A phenylalanine, set among the valines and leucines of a helix beside a β-strand, was the most distinctive residue at this site on the target, a bacterial NAD(P)-dependent oxidoreductase of the SDR family. Its partner was an 87-residue minibinder, mutated by a script. All structures and binding effects were computed, not measured.

Target sequence: MVNNAAISHAGKPGRPLEEVMQANRASVASLEEMRSVWETNVFGVLAVTQAFLPLLRQSKAARIVNVSSALGSLTLNSDPSWPYYGSFEVIYGASKTALNAITLSLAIELKEAKINVRAVSPGFTATALNNFQGTDTVEEGSREPIRVVLDEEGPSGVFTGPGEAMVPW

Starting binder: SFSWSLIIYLPFPDDGDDFGDSDDDDDDEGGLVRLEFNPGEYFDSDDDDDSFEDAVEYIVEYVEEYIEEKSDDDVEIVLLINLSSSS

Here is the predicted structure of the unmutated complex.
């Protein structure tokens, strides 16, 4: 039985993760909800970055670390052997894909200014956003973002996840 | 309603040694000051316009004032941007 888990998917106040992913598929997704989520996950990140650029350009070692998700990796979502294959959807997942594109674009543009720009996936942490269905603890989900924040000499224009793993775009 | 945080890491004013006390506690921040901002909700601002932009401008001014105490030569700024919508 799928589960039992499937049935109580939510037990929630939140919706079960699988129900959310089904509702967010491209063929049926609410454009109004998509606009709302993308306003935060995509446009908001760029707006914050643009507002800080004058200060970052004055710094000798500026770094921008965008918290993204492996669920936004086009490479992984295209690979049928990936454990989360089939989970890609156009509200949350694609918003992280767009964030990844903004991250790479900034990394390329700001290279001559020596501003480092990276994306990081905390992994599939159990949070209220995914109705606590993630498999990683909050401590595990914090490790890579914190490592990257402290990594003064790391490369720009890359996407990493737990265990310092390179995540393909 | 949005739930988002912008975390900014800045160097301590130095004195770095603060007399050597920093070796005990953790320090996953590595000697950086961590400022966290959660600007609140934006779909029904009391201000006239776009309170997200106003909140961001306030944060930029706050950080700009913070770094004016240091030589501009050595300021390190790290933005950890974690925005998410809980629609």
């Amino acid at each position: 039985m799928v589960n039992n888990a499937a049935i109580s998917h939510a037990g929630k106040p939140g919706r079960p993760l699988e129900e959310v992913m089904q509702a967010n598929r491209a063929s049926v997704a609410s454009l109004e909800e998509m606009r709302s989520v993308w306003e935060t996950n995509v446009f908001g990140v760029l707006a914050v970055t643009q507002a800080f650029l004058p200060l970052l350009r004055q710094s000798k070692a500026a770094r921008i670390v965008n918290v993204s998700s492996a669920l936004g990796s086009l490479t992984l979502n295209s690979d049928p052997s990936w454990p989360y294959y089939g989970s890609f959807e156009v509200i949350y997942g694609a918003s992280k894909t767009a964030l990844n594109a903004i991250t790479l674009s900034l990394a390329i543009e700001l290279k001559e200014a020596k501003i480092n720009v990276r994306a990081v996936s905390p992994g599939f942490t159990a949070t209220a956003l995914n109705n606590f269905q993630g498999t990683d603890t909050v401590e595990e989900g914090s490790r890579e973002p914190i490592r990257v924040v402290l990594d003064e000499e790391g490369p720009s224009g890359v996407f990493t996840g737990p265990g310092e793993a390179m995540v393909p775009w | 309603s949005f739930s988002w945080s912008l975390i900014i890491y800045l160097p301590f004013p130095d004195d770095g040694d603060d007399f050597g006390d920093s070796d005990d506690d953790d320090d996953d921040e590595g000697g950086l000051v961590r400022l966290e901002f959660n600007p609140g909700e934006y779909f029904d601002s009391d201000d006239d316009d776009d309170s997200f932009e106003d909140a961001v401008e306030y944060i930029v001014e706050y950080v700009e004032e913070y770094i004016e105490e240091k030589s501009d030569d050595d300021v390190e700024i790290v933005l950890l941007i974690n925005l998410s919508s809980s629609s």

The binder's third strand paired with the target's backbone at Arg63, Val65 and Val67, while its first strand and second helix covered the target helix bearing that phenylalanine, Phe52. The binder also had a Phe52 of its own. Every mutation below belongs to the binder, and each round was compared with the best design so far, the working design.

## Round 1: Positions 29 and 78

Glu29Arg + Val78Ile changed a loop glutamate that grazed target Leu150 and a third-strand valine resting against target Arg63 and Val149. The variant was predicted to bind about as well as the working design, and was not kept.

Arg29 settled against target Leu150, and Ile78 retained the valine's partners. One more carbon on an already branched side chain apparently added little.

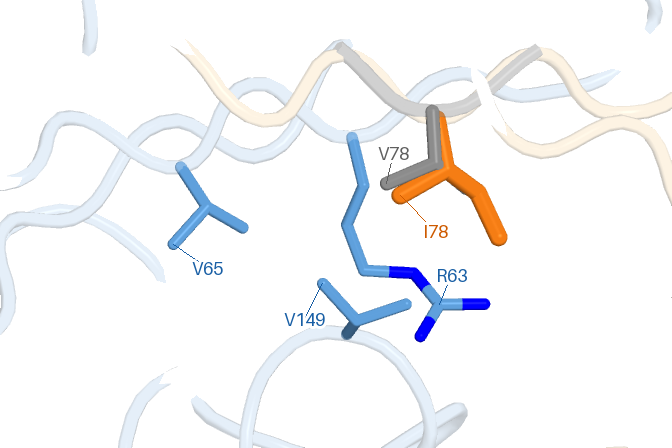
Val78Ile, with the old side chain in gray, the new in orange, and target Arg63, Val65 and Val149 in blue. Throughout, dashed lines are the polar contacts of just the one model drawn; the text counts only contacts that most of the models share.

## Round 2: Two strand leucines

Leu6Asn + Leu79Thr replaced a first-strand leucine touching target Val48 and Phe52, and a third-strand leucine lodged among target Phe52, Leu56 and Ile64. The prediction was far worse binding, and the pair was discarded.

The variant could not be placed reliably, so its contacts were unknown. Smaller, polar side chains probably made poor partners for the nonpolar surface around target Phe52.

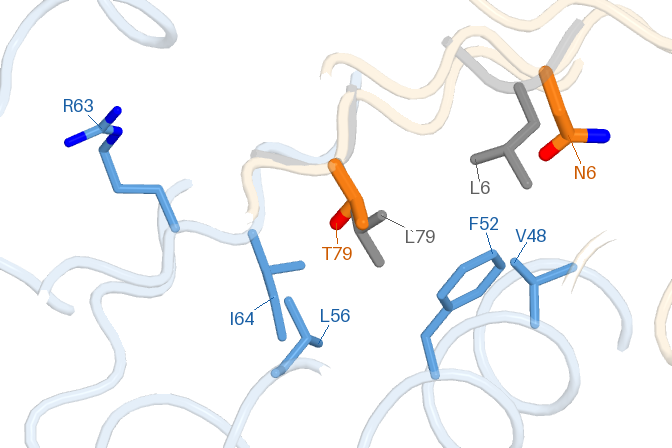
Leu79Thr and Leu6Asn with target Val48, Phe52, Leu56 and Ile64.

## Round 3: Positions 60, 76 and 79

In Val60Ile + Glu76Arg + Leu79Ala, the helical valine had touched target Ala51 and Phe52, the strand glutamate had formed a salt bridge with target Arg63, and the leucine had adjoined target Phe52. The variant behaved as a compromised binder in the model and was dropped.

Ile60 additionally reached target Leu55, and Arg76 paired with target Glu152. Ala79 preserved the backbone hydrogen bonds but none of the leucine's packing, a loss that may have outweighed those gains.

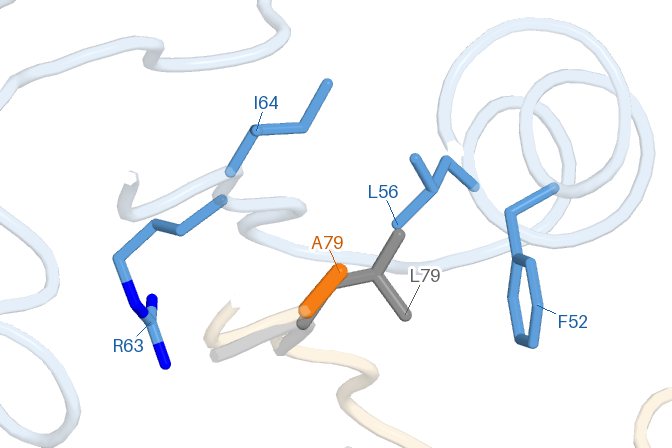
Leu79Ala with target Phe52, Leu56, Arg63 and Ile64.

## Round 4: Positions 64 and 84

Glu64Leu + Ser84Tyr altered a helical glutamate lying against target Leu55 and a loop serine that skimmed target Thr40 and Asn41. Computed binding came out about equal, and the working design stood.

Both replacements inherited the old contacts, suggesting that their greater hydrophobic surface found little more to cover.

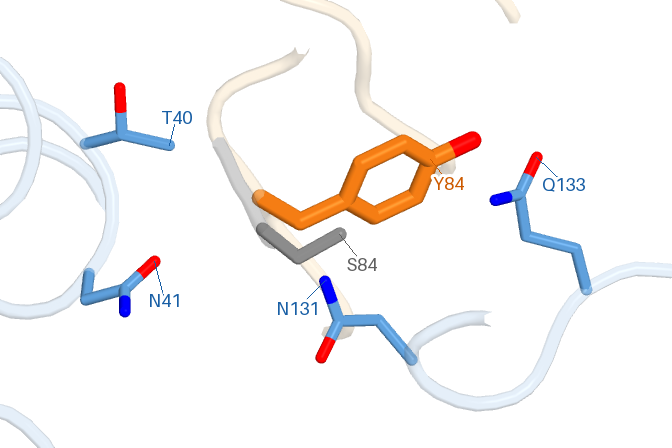
Ser84Tyr with target Thr40, Asn41, Asn131 and Gln133.

## Round 5: Near the chain ends

Trp4Phe + Ser87Asn changed a first-strand residue and the last residue, neither in steady contact with the target. The variant was a better predicted binder and became the working design.

In a shifted pose, Phe4 met target Val48 and Phe52, and binder Phe2 spread onto target Gly44, Val45 and Val48, although binder Leu6, Ile8 and Tyr9 gave up contacts. Asn87 found no lasting partner. The smaller ring may have fitted the helix more easily, but it was not tested alone.

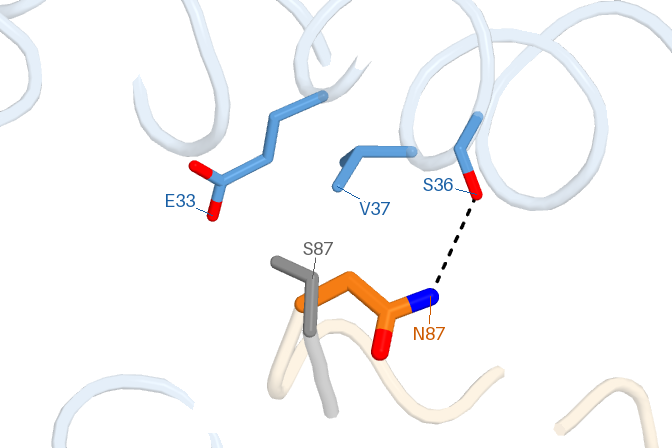
Ser87Asn with target Glu33, Ser36 and Val37.

## Round 6: Two binder phenylalanines

Phe2Gly + Phe52Met exchanged a loop ring covering target Thr40, Gly44, Val45 and Val48, and a helical ring over target Gly44 and Ala47. Here the prediction was worse binding, so neither was retained.

Gly2 made no stable contact, and Met52 touched only target Gly44. As the binder moved, its Phe4 disengaged and its Leu6, Ile8 and Tyr9 recovered their contacts. Flat rings plausibly suited the shallow surface at target Gly44, which has no side chain.

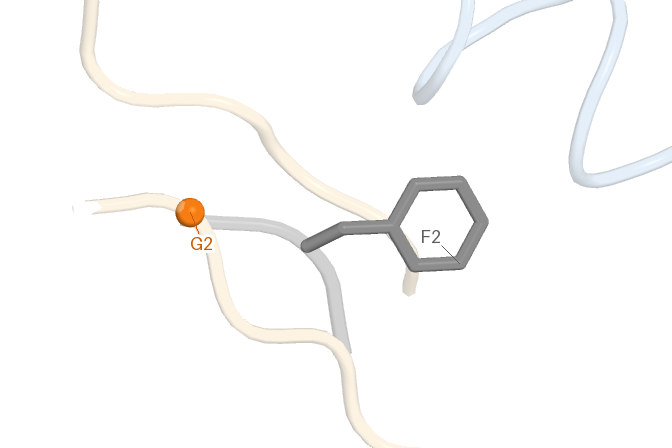
Phe2Gly, with the old binder laid onto the new pose and no target residue near enough to draw.

## Round 7: Positions 4, 52 and 75

Before Phe4Leu + Phe52Tyr + Val75Ser, the first ring touched target Val48 and Phe52, the second touched target Gly44 and Ala47, and the loop valine shared a backbone hydrogen bond with target Lys60. The modelled variant behaved as a severely compromised binder and was rejected.

Leu4 and Tyr52 only brushed the target, Ser75 bonded through its backbone to target Ser59, and binder Phe2 lost much of its packing in the altered pose. Poorer coverage around target Gly44 was a possible cause, though no single mutation could be blamed.

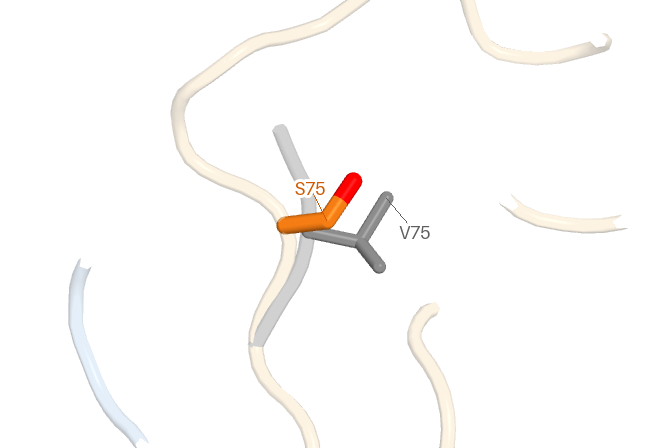
Val75Ser, with no target residue close enough to be shown.

## Round 8: Positions 11, 53 and 74

Pro11Phe + Glu53Tyr + Asp74Glu replaced a first-strand proline and a helical glutamate, both without steady partners, and a loop aspartate at the fringe of target Gln58 and Lys60. Predicted binding came out stronger, and all three were carried forward.

Phe11 reached target Leu150 and Tyr53 lay against target Ala47, while Glu74 stayed peripheral. The pose changed, restoring contacts for binder Leu6, Ile8 and Tyr9 at some cost to its Phe2 and Phe4. The new rings probably widened the hydrophobic footprint.

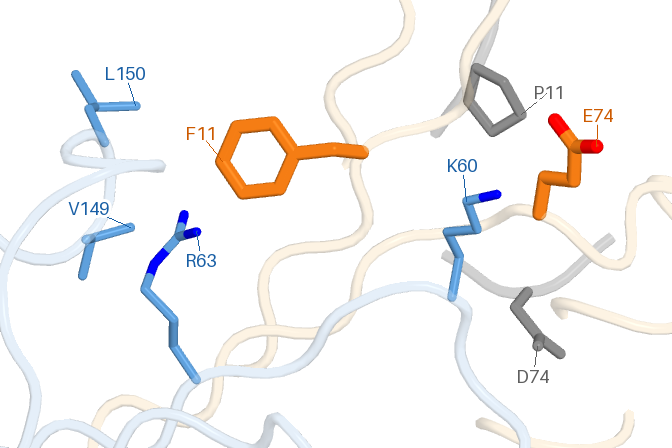
Pro11Phe and Asp74Glu with target Lys60, Arg63, Val149 and Leu150, the old binder overlaid on the new pose.

## Round 9: Positions 76 and 79

Glu76Arg + Leu79Trp changed the glutamate paired with target Arg63 and the leucine among target Phe52, Leu56 and Ile64. The variant was computed to be a far worse binder and was set aside.

Arg76 bridged to target Glu152. Trp79 touched target Val48, Phe52 and Leu56, but lost target Ile64 and the backbone bonds to target Arg63 and Val65. The binder shifted, and its Phe11, Leu80 and Asn82 shed contacts. The indole was probably too bulky to fit with the strands fully paired.

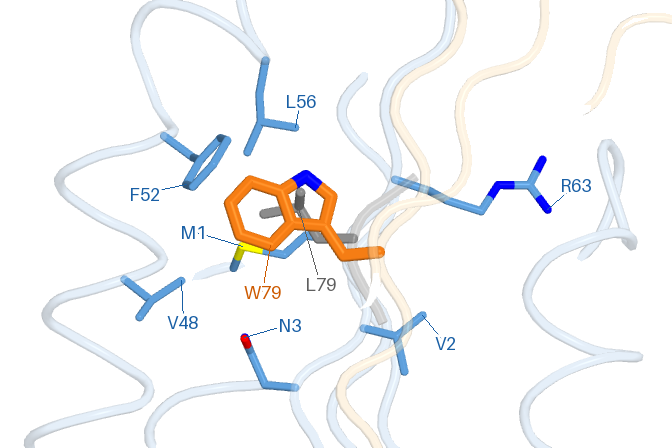
Leu79Trp with target Val48, Phe52, Leu56 and Arg63.

## Round 10: Positions 79, 80 and 85

Leu79Ala + Leu80Phe + Ser85Ala altered the same leucine, its neighbour on target Val65, Val67 and Val149, and a loop serine touching target Ala6. The calculation pointed to worse binding, leaving the working design unchanged.

Ala79 and Phe80 scarcely reached the target, Ala85 had no steady partner, and strand pairing frayed as the pose moved. A cavity on one face of the strand and a rigid ring on the other may together have unseated it.

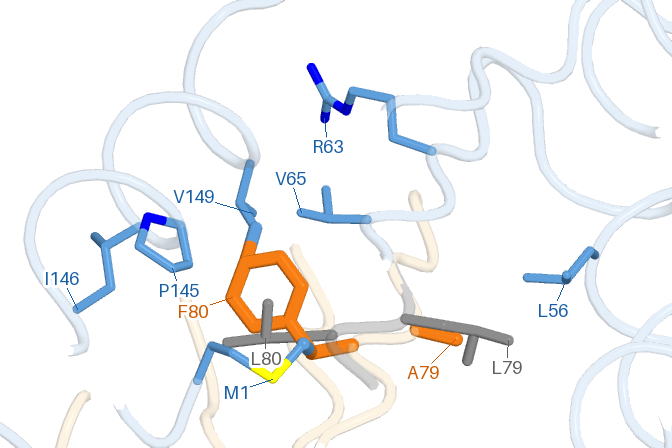
Leu80Phe and Leu79Ala with target Leu56, Arg63, Val65 and Val149.

## Round 11: Positions 8, 76 and 80

Ile8Gln + Glu76Ser + Leu80Met replaced a first-strand isoleucine on target Phe52, the glutamate beside target Ala61 and Arg63, and the leucine among the target's valines. The variant behaved as a weaker binder in the prediction and was not adopted.

Met80 kept the leucine's partners, but Gln8 disengaged and Ser76 made only glancing contact. Binder Phe2, Phe4 and Leu6 also lost packing in the new pose, which gains along the third strand apparently did not offset.

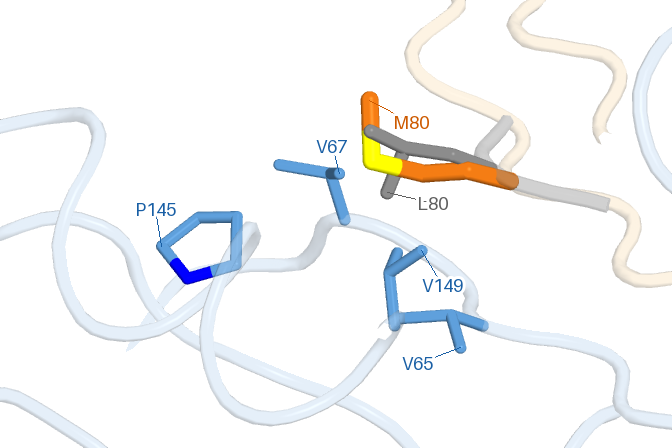
Leu80Met with target Val65, Val67, Pro145 and Val149.

## Round 12: Positions 67, 79 and 80

Ile67Ala + Leu79Lys + Leu80Asp shortened a helical residue touching target Leu55 and put charges in place of the leucines facing target Phe52 and Val65. Modelled binding came out far weaker, and the variant was discarded.

Ala67 lost its contact, Lys79 lay against target Met1 and Leu56 without the backbone pairing, and Asp80 hardly met target Val149. The cost of stripping water from charged groups likely made these nonpolar sites unsuitable.

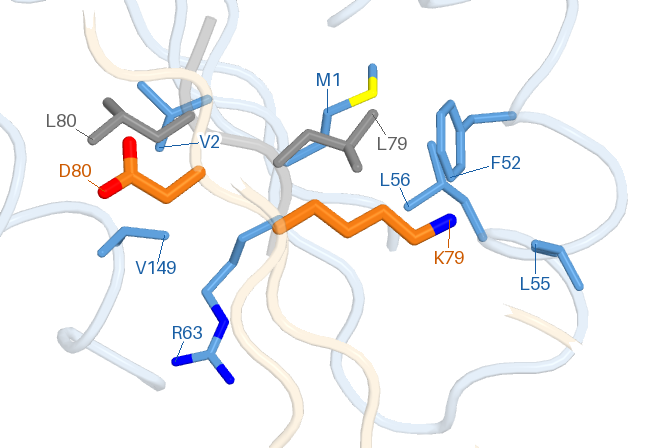
Leu79Lys and Leu80Asp with target Met1, Phe52, Leu56 and Val149.

## Round 13: Positions 4, 74 and 85

Phe4Leu + Glu74Asp + Ser85Ala changed a ring now lying on target Thr40, Gly44 and Val48, a glutamate grazing target Lys60, and the serine beside target Ala6. The variant was predicted to be a better binder and became the working design.

Leu4 and Asp74 were marginal, but Ala85 nestled against target Thr40 and bonded through its backbone to target Asn41. In the adjusted pose, binder Ile81 and Leu83 gained target Val48 and Gly44 respectively, and binder Ser84 hydrogen-bonded to target Lys96. Closer seating of this segment may have outweighed the losses, which included the salt bridge to target Arg63. Phe4Leu and Ser85Ala had each appeared in losing combinations, a warning against judging one mutation by its group.

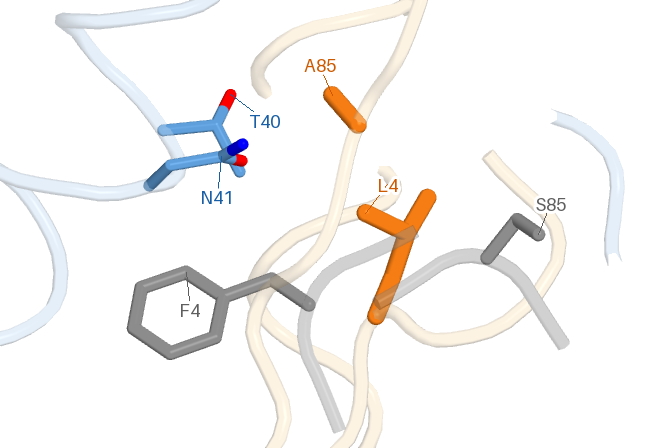
Ser85Ala and Phe4Leu with target Thr40 and Asn41, the old binder superposed on the new pose.

## Round 14: Positions 6, 76 and 81

In Leu6Met + Glu76Lys + Ile81Tyr, the leucine had touched target Val48 and Phe52, the glutamate had lain by target Ala61 and Glu152, and the third-strand isoleucine had covered target Val45 and Val48. The forecast was far worse binding, and the set was dropped.

Met6 held the same partners, Lys76 paired with target Glu152, and Tyr81 added target Ile64 and hydrogen bonds to target Thr49. These gains did not explain the result. The larger ring may have displaced the strand, since backbone bonds to target Lys60 and Ala61 disappeared.

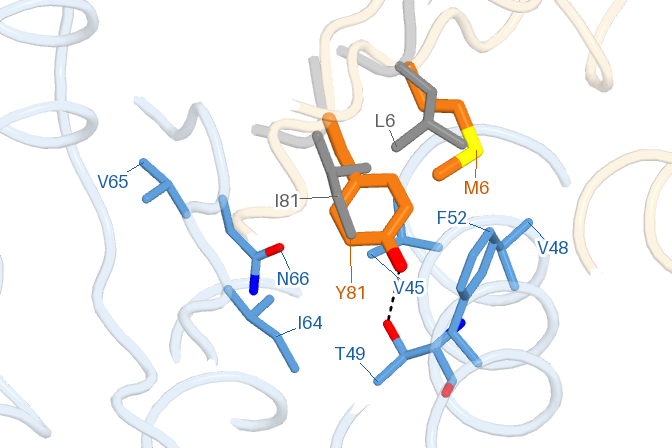
Ile81Tyr and Leu6Met with target Val45, Val48, Thr49, Phe52 and Ile64.

## Round 15: Positions 8 and 52

Ile8Gly + Phe52Tyr removed a side chain touching target Phe52 and added a hydroxyl to the binder ring over target Gly44. The variant behaved as an impaired binder in the model and was not kept.

Gly8 lost contact, and although Tyr52 stayed on target Gly44, binder Tyr53 left target Ala47. Glycine may have loosened the first strand, or the hydroxyl may have disturbed nearby packing.

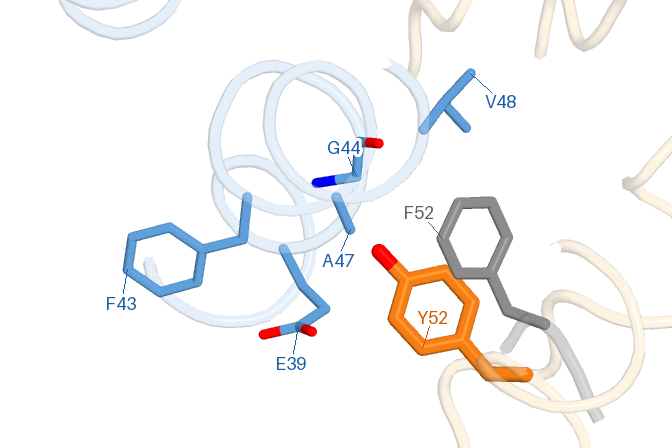
Binder Phe52Tyr with target Glu39, Phe43, Gly44, Ala47 and Val48.

## Round 16: Positions 52, 67 and 80

Phe52Tyr + Ile67Val + Leu80Pro altered the ring on target Gly44, the isoleucine on target Leu55, and the leucine on target Val65 and Val149. Predicted binding came out far weaker, so the working design remained.

No dependable pose emerged. Proline, which lacks an amide hydrogen and fits strands poorly, was a plausible cause, although Phe52Tyr had also accompanied earlier losses.

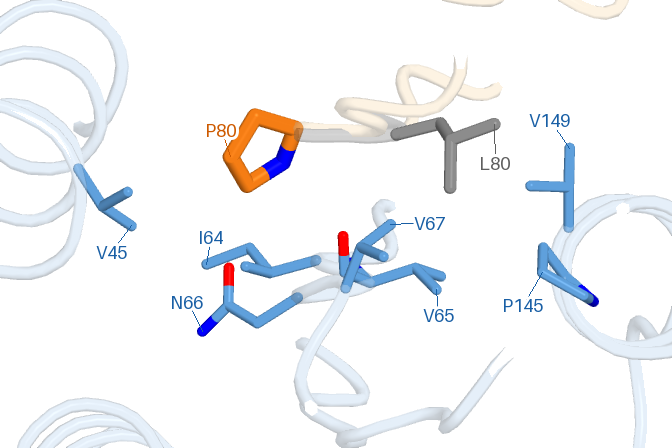
Leu80Pro with target Ile64, Val65, Val67 and Val149.

## Round 17: Positions 79 and 87

Leu79Glu + Asn87Phe replaced the leucine among target Phe52, Leu56 and Ile64, and the terminal asparagine, by now hydrogen-bonded to target Arg15, Asn24 and Glu33. The variant was a far worse predicted binder and was rejected.

Glu79 kept its backbone bonds but packed only against target Phe52. Phe87 traded the polar network for target Leu17, Val20 and Tyr92 as the pose shifted. A charge in the hydrophobic pocket was probably costly, and the lost hydrogen bonds may have contributed.

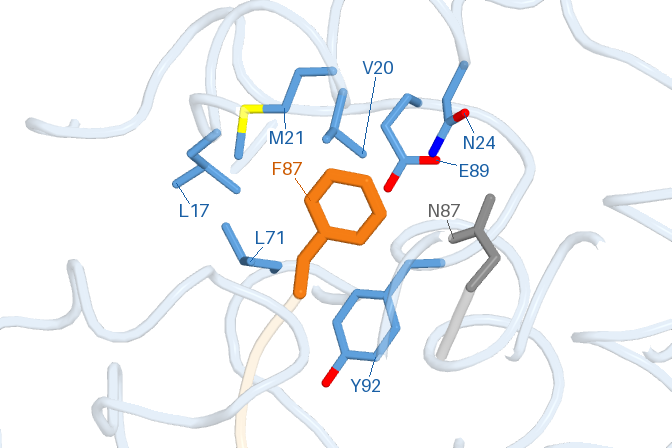
Asn87Phe with target Leu17, Val20, Asn24 and Tyr92, the old binder laid onto the new pose.

## What the predictions favored

The best design overall came from round 13. It differed from the start by Trp4Leu + Pro11Phe + Glu53Tyr + Ser85Ala + Ser87Asn and was predicted to bind far better, with a confidently modelled interface.

Final binder: SFSLSLIIYLFFPDDGDDFGDSDDDDDDEGGLVRLEFNPGEYFDSDDDDDSFYDAVEYIVEYVEEYIEEKSDDDVEIVLLINLSASN

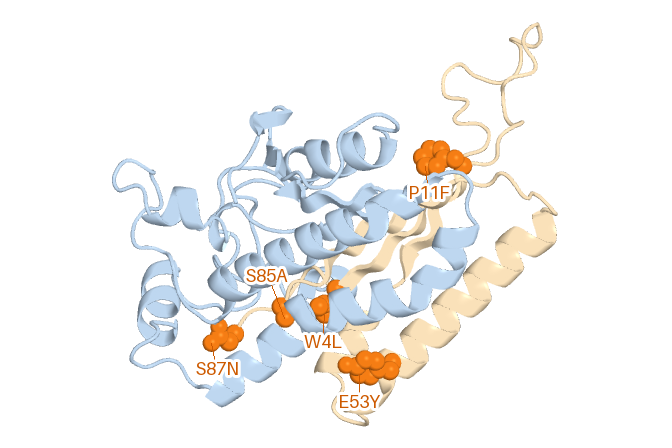
The final complex, with the target in pale blue, the binder in pale orange, and side chains that differ from the start as orange spheres.

The predictions favored a binder strand paired with the target from Ala61 to Val67, carrying aliphatic side chains at binder positions 77 to 81 and 83. The strongest case was for binder Leu79, facing target Phe52, Leu56 and Ile64: every variant with a smaller, larger, polar or charged residue there fared worse, although none changed it alone. Variants replacing binder Leu80 or Ile81 also lost ground.

Around that strand, the favored binder surrounded target Phe52 and Leu55 with nonpolar residues from its own positions 6, 8, 59, 60, 63 and 67, and kept its Phe52 over target Gly44. Predicted gains accompanied aromatic rings at binder positions 11 and 53, and a tail with a small Ala85 and a polar Asn87.

The predictions argued against charge at binder positions 79 and 80, and against proline or bulky rings in the middle of the pairing strand. New salt bridges from binder position 76 to target Glu152 never rescued a variant whose central packing or backbone pairing had been disturbed.